# Fitting a helical minibinder to a CENP-V/GFA domain

The site on this CENP-V/GFA domain-containing protein posed a problem of mixed chemistry. Its strands exposed aromatic and aliphatic side chains, bordered by charged groups, amides and loop backbone. A binder had to cover the nonpolar surface while compensating any polar groups it took away from water.

Target sequence: MHYHGSCHCGTIRFDVEGELTGAMSCNCSICRRKGALLWFVPRGHLRLATPDEQIATYTFNRHLIKHRFCPTCGIHTHGEGVDQQGRAMAAINIRCLDDVDLDAVAVHQYDGRAA

Starting minibinder, 91 residues: GSRRELEREVRRFSEMLEMQADMFAAMMDDHGGDPSLEHLMRFIEPVMRDFRRRRFGRRRDGGLAARLFEARLERFLRRFRREWLARRAAR

Backbone model:
Amino acid sequence: MHYHGSCHCGTIRFDVEGELTGAMSCNCSICRRKGALLWFVPRGHLRLATPDEQIATYTFNRHLIKHRFCPTCGIHTHGEGVDQQGRAMAAINIRCLDDVDLDAVAVHQYDGRAA
Amino acid sequence: GSRRELEREVRRFSEMLEMQADMFAAMMDDHGGDPSLEHLMRFIEPVMRDFRRRRFGRRRDGGLAARLFEARLERFLRRFRREWLARRAAR
């Protein structure tokens, strides 16, 4: 399946390839503030139409995950990082995908505070 | 489907599930957590349950195909647990 996505204002535009079988909703400190619904894909399945330098980045704690967002409208579109095997991965905020019925996507709730 | 097709489907799902779990663990680690195997399995279990429901429904009889699927998934989970514990011991 091929998906198109963007932030609200259109500055960030991207495409994602993969099977969207479900998303994660986490309640840890940053995730509860963002409200993102996360779908993890290999980084090579995410194609950004927007130049990397035009996408803002936030990191904290160990600075291993880049939280990417639009500097104009503030929308968090995706995260970037590496998995436990060192493979580059992206965490897609599926709220930013076009033509996705969010009510039809299985959302798995996770308590990120209990770790 | 044929046995070969089922085996391919289970392999693809297992690889996807492993990628999800590995990235989730990396995210938890970066957010200041120290995820245990039990913590990680709580993330994996709902994803597995959803896949079973979509692929087989809630079949009561199990069927041969469903039994083969469960056996392979069980083998995957044992391997994943073993490898996860080995990676943590090496850190």

All structures here were computed, so every effect on binding is a prediction and not a measurement. In each trial, a script made one substitution in the working design, the best design up to that point. The binder's first helix initially supplied most of the interface, with the second lying alongside it.

## The second helix and the preceding loop

In the first trial, V47→A left the modelled interface about as good as before. The valine, on the second helix, had rested against target H108, whereas alanine found no lasting partner. That small contact apparently contributed little, and with no predicted gain, V47 stayed.

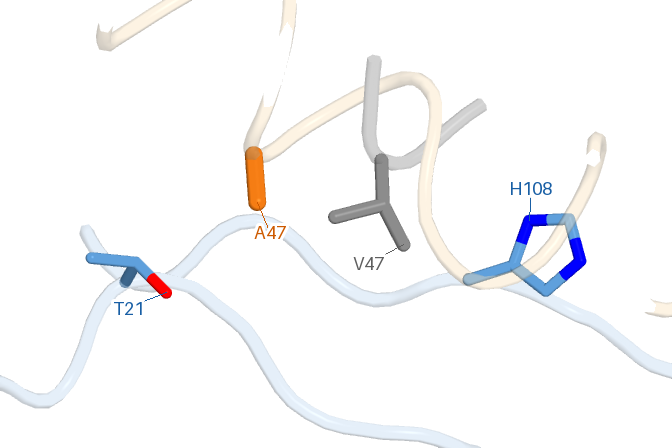
V47→A is shown near target T21 and H108, with the old side chain gray, the new one orange and target residues blue. The close-ups each come from a single predicted structure, whose polar contacts are dashed; the text counts only contacts that most of the models share.

D34→H likewise made no appreciable difference to predicted binding. The aspartate sat in the loop between the first two helices and only grazed target A115, and histidine made no persistent contact. The position seemed too peripheral for its charge to matter, and the working design was unchanged.

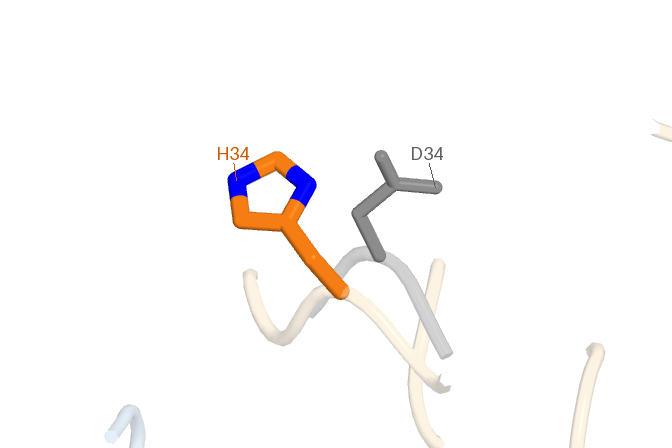
D34→H is shown with no target residue near enough to draw.

## The first helix against the target's strands and loops

M27→W brought neither a predicted gain nor a loss. Methionine had lain against target M24 and F40, and the indole kept both while reaching target C31, L38, I65, H67 and A91. There was evidently room for a large ring, but touching more surface did not in itself make a better fit. Methionine was retained.

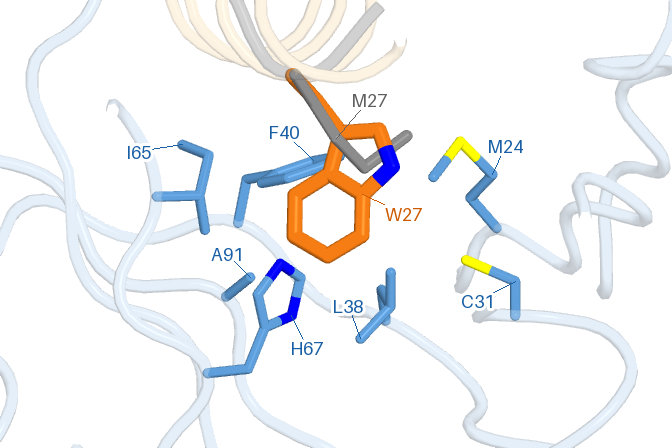
M27→W is shown among target M24, C31, L38, F40, I65, H67 and A91.

With D30→G, the modelled interface deteriorated. The aspartate had hydrogen-bonded to the backbone of target R62, H63, L64 and I65, while its own backbone bonded to target N61. A carboxylate is well suited to gathering the backbone NH groups of a loop. The glycine variant could not be placed reliably on the target, plausibly because this anchor was gone, and it was discarded.

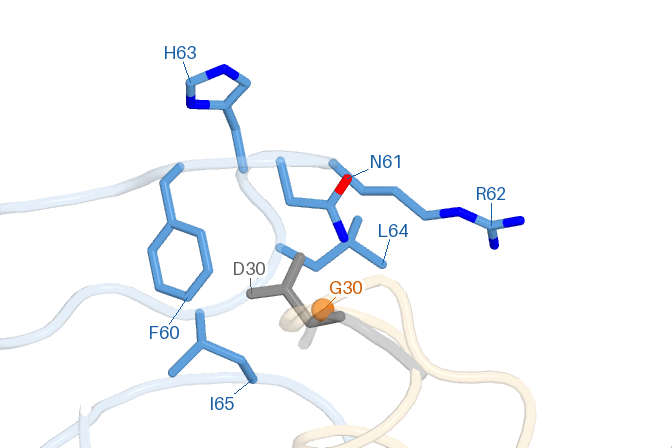
D30→G is shown beside the target segment from F60 to I65.

Predicted binding held roughly level after D22→F. The aspartate had hydrogen-bonded to target Q85 but sat close to the like charge of target D83. Phenylalanine lay along target D83, Q84 and Q85, and a main-chain hydrogen bond formed with Q84. Although the charge conflict disappeared, there was no net benefit, and the substitution was not adopted.

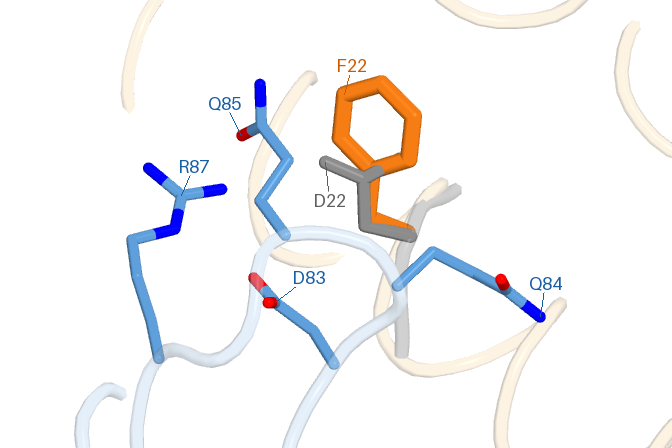
D22→F is shown with target D83, Q84, Q85 and R87.

A26→Y produced a large predicted loss. One helical turn beyond position 22, the alanine had tucked against target D83, and with tyrosine there was no dependable model of the complex. The likeliest reading was steric: where a helix runs close to its partner, a methyl group can fit and a phenol ring may not. Alanine stayed.

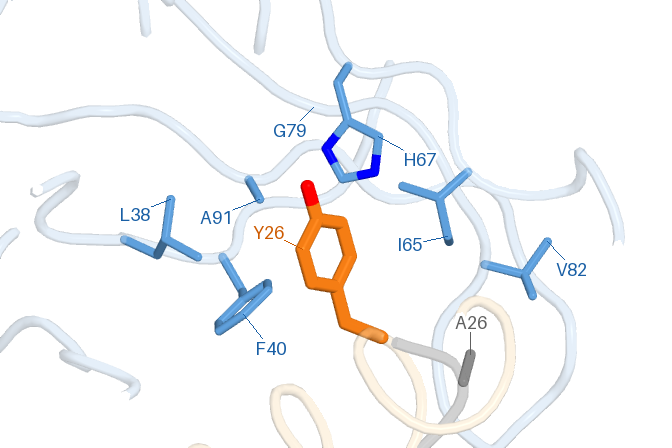
A26→Y is shown among target L38, F40, I65, H67, G79, V82 and A91.

## The third helix

A71→R was essentially neutral for the modelled interface. Neither alanine nor arginine at this third-helix position kept any contact with the target, so the added positive charge presumably had nothing there to act on. It was not carried forward.

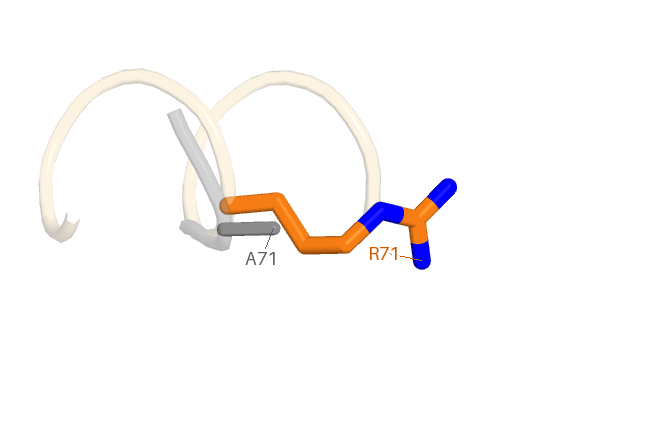
A71→R is shown without target residues, as none lies close enough.

## The flanks of the first helix's binding face

H31→V left predicted binding much as it was. Histidine had touched target C28 and F60, while the shorter valine reached only F60. Neither the imidazole nor the cysteine contact appeared essential, but valine offered no advantage and H31 remained.

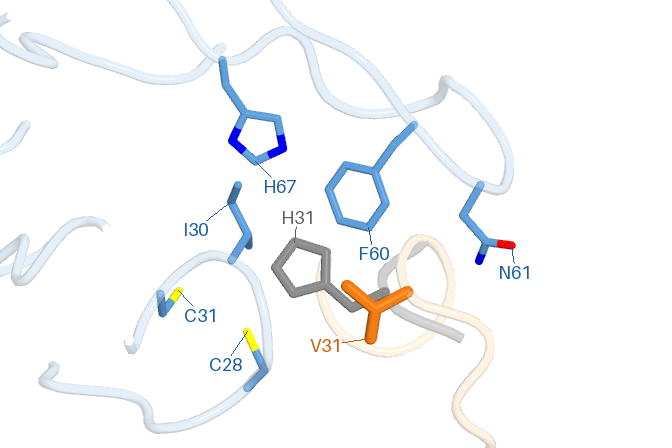
H31→V is shown near target C28, I30, C31, F60, N61 and H67.

M19→E was predicted to impair binding. Toward the other end of the binding face, methionine had leaned on the nonpolar ring of target P42. The glutamate variant gave no trustworthy bound arrangement, so its contacts could not be read. Drawing a carboxylate out of water to face a proline would probably be costly, and methionine was kept.

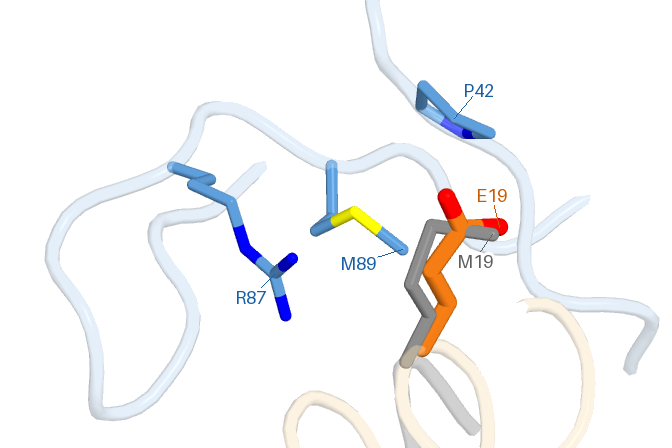
M19→E is shown with target P42, R87 and M89.

After H31→F, the modelled interface was neither clearly better nor worse. Phenylalanine preserved the contacts with target C28 and F60, added target I30, and bonded through its backbone to target N61. With histidine, valine and phenylalanine all faring alike, this position looked permissive. The working design again kept histidine.

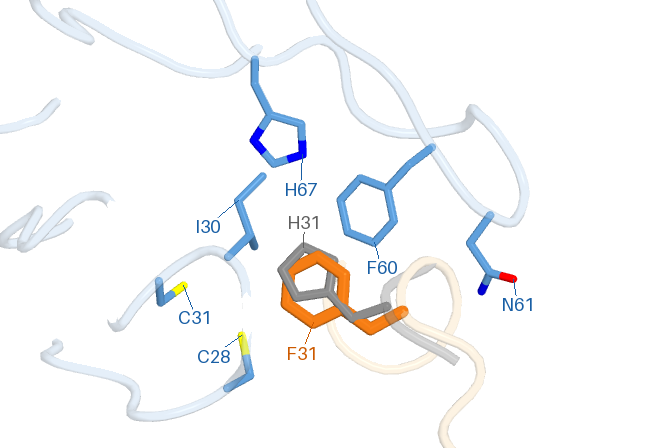
H31→F is shown beside target C28, I30, C31, F60, N61 and H67.

D22→L gave a large predicted gain and entered the working design. Leucine gave up the aspartate's hydrogen bond to target Q85 but removed the negative charge beside target D83. It settled against target D83, Q84 and Q85 with a main-chain hydrogen bond to Q84, and binder M28 picked up target A115.

Relief of repulsion could not be the whole explanation, because phenylalanine had also removed the charge and made the same contacts without benefit. Perhaps the smaller, branched side chain fitted the methylene groups of the glutamines more comfortably, but the contacts did not distinguish the two.

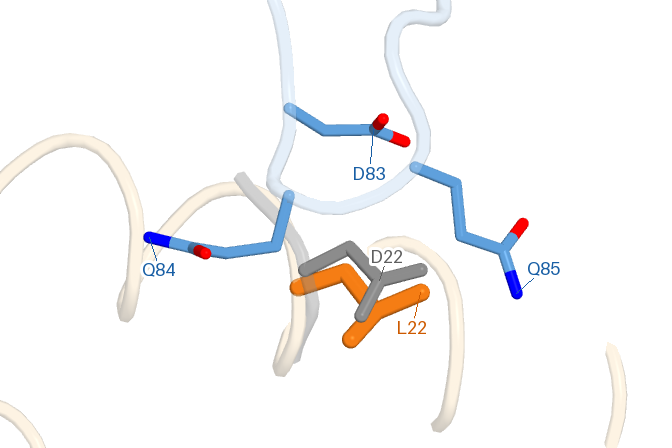
D22→L is shown against target D83, Q84 and Q85.

## The strand surface and the adjoining loop

The modelled interface improved greatly with M23→F, which was carried forward alongside L22. Methionine had touched target F40, G81, D83 and M89. Phenylalanine retained these and extended to target I65, V82, A90 and A91. Nearby, binder M16 gained target P42, M19 gained target R87 and F24 gained target F40, although binder V47 and W84 lost their contacts with target H108 and Q84.

A glycine in a strand leaves a shallow hollow among its larger neighbours. The flat, rigid ring probably filled the space over target G81 better than a flexible methionine, with less freedom to lose on binding.

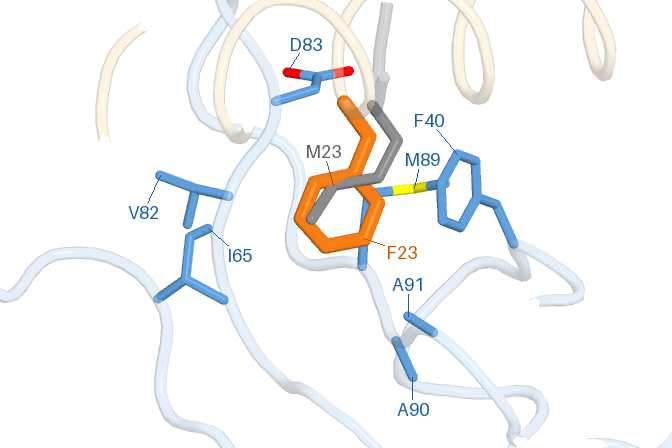
M23→F is shown among target F40, I65, V82, D83, M89, A90 and A91.

D30→M was predicted to impair binding severely. In the working design, the aspartate still bonded to the backbone of target H63, L64 and I65, and with methionine the binder had no reliable placement. Methionine offered bulk for target L64 and I65 but could not reproduce a carboxylate's hydrogen bonds. Together with the glycine result, this pointed to polar recognition of the loop as the job of D30, which stayed.

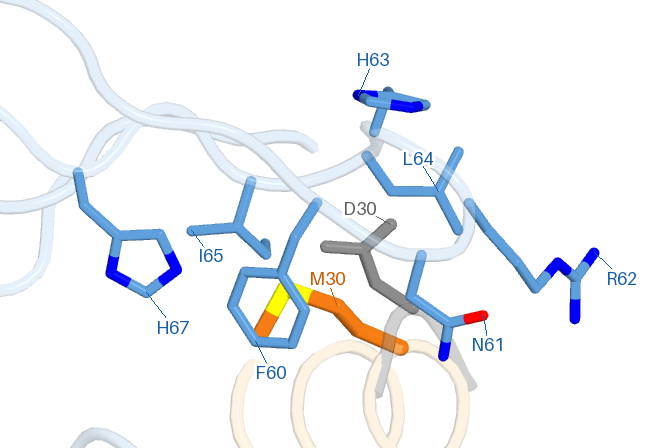
D30→M is shown beside target F60 through I65 and H67.

With F23→L, the modelled interface deteriorated sharply. Leucine held only target F40 and M89, giving up the ring's contacts with target I65, G81, V82, D83, A90 and A91. The hydrogen bonds from binder Q20 to the backbone of target F40 and from binder L22 to target Q84 also vanished. Hydrophobicity alone was apparently insufficient, since both leucine and methionine fell well short of the aromatic ring. F23 was retained.

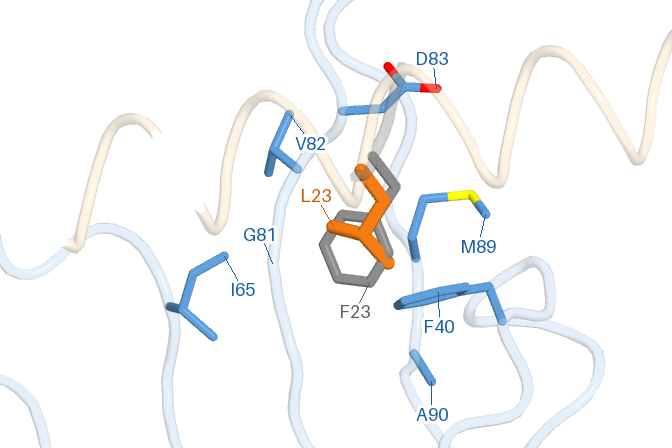
F23→L is shown with target F40, I65, G81, V82, D83, M89 and A90.

## The nonpolar patch around target M24 and F40

F43→I had little effect on predicted binding. The second-helix phenylalanine had touched target M24 and F40, and isoleucine kept M24 while exchanging F40 for target Y110. Contacts shifted on the first helix too, where binder M27 gained target A91 and lost target F40. These exchanges may have balanced out, and the substitution was not kept.

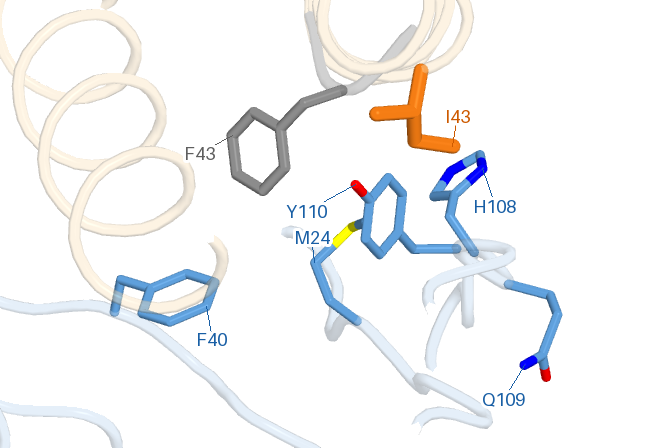
F43→I is shown near target M24, F40, H108, Q109 and Y110.

M27→I yielded no clear predicted gain or loss. Isoleucine met target F40 and I65, just as methionine did in the working design. The hydrogen bonds made by binder Q20 and L22 were lost, while binder D30 regained one to the backbone of target R62. As with tryptophan earlier, the position appeared to accept a differently shaped hydrophobic side chain. Methionine remained.

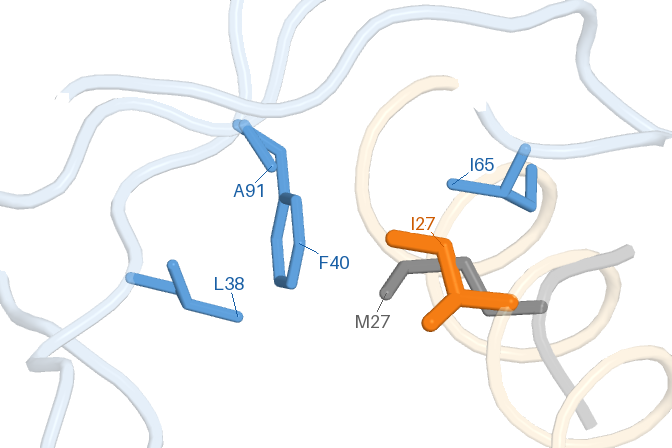
M27→I is shown among target L38, F40, I65 and A91.

## The interface as a whole

The best design carried D22→L and M23→F. Its interface was modelled with confidence and represented a large predicted gain over the start.

Final sequence: GSRRELEREVRRFSEMLEMQALFFAAMMDDHGGDPSLEHLMRFIEPVMRDFRRRRFGRRRDGGLAARLFEARLERFLRRFRREWLARRAAR

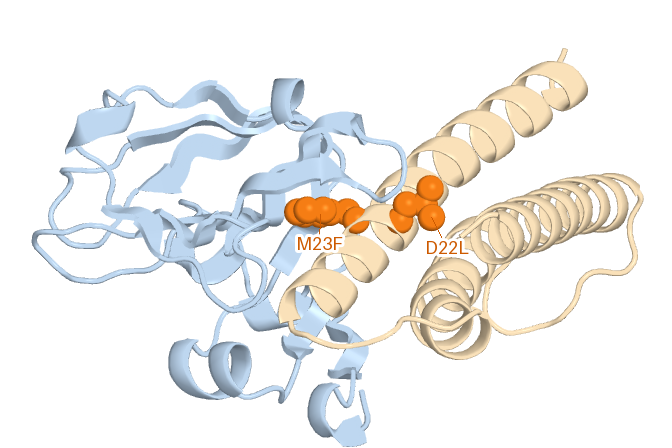
The whole final complex is shown with the target pale blue, the binder pale orange and the substituted side chains, L22 and F23, as orange spheres.

For this target, the predictions favored a helix with both a nonpolar and a polar anchor: phenylalanine at binder position 23, covering the strands around target F40, G81 and M89, and aspartate at position 30, bonding to the backbone from target H63 to I65. Around these, they favored leucine at binder position 22 beside target D83, a small residue such as alanine at 26, and a nonpolar one such as methionine at 19 against target P42. Binder positions 27, 31 and 43 accepted the hydrophobic alternatives tried, and substitutions at 34, 47 and 71 mattered little.

The predictions argued against removing the carboxylate at binder position 30, putting a bulky ring at 26, placing a negative charge at 19, or trading the ring at 23 for an aliphatic side chain.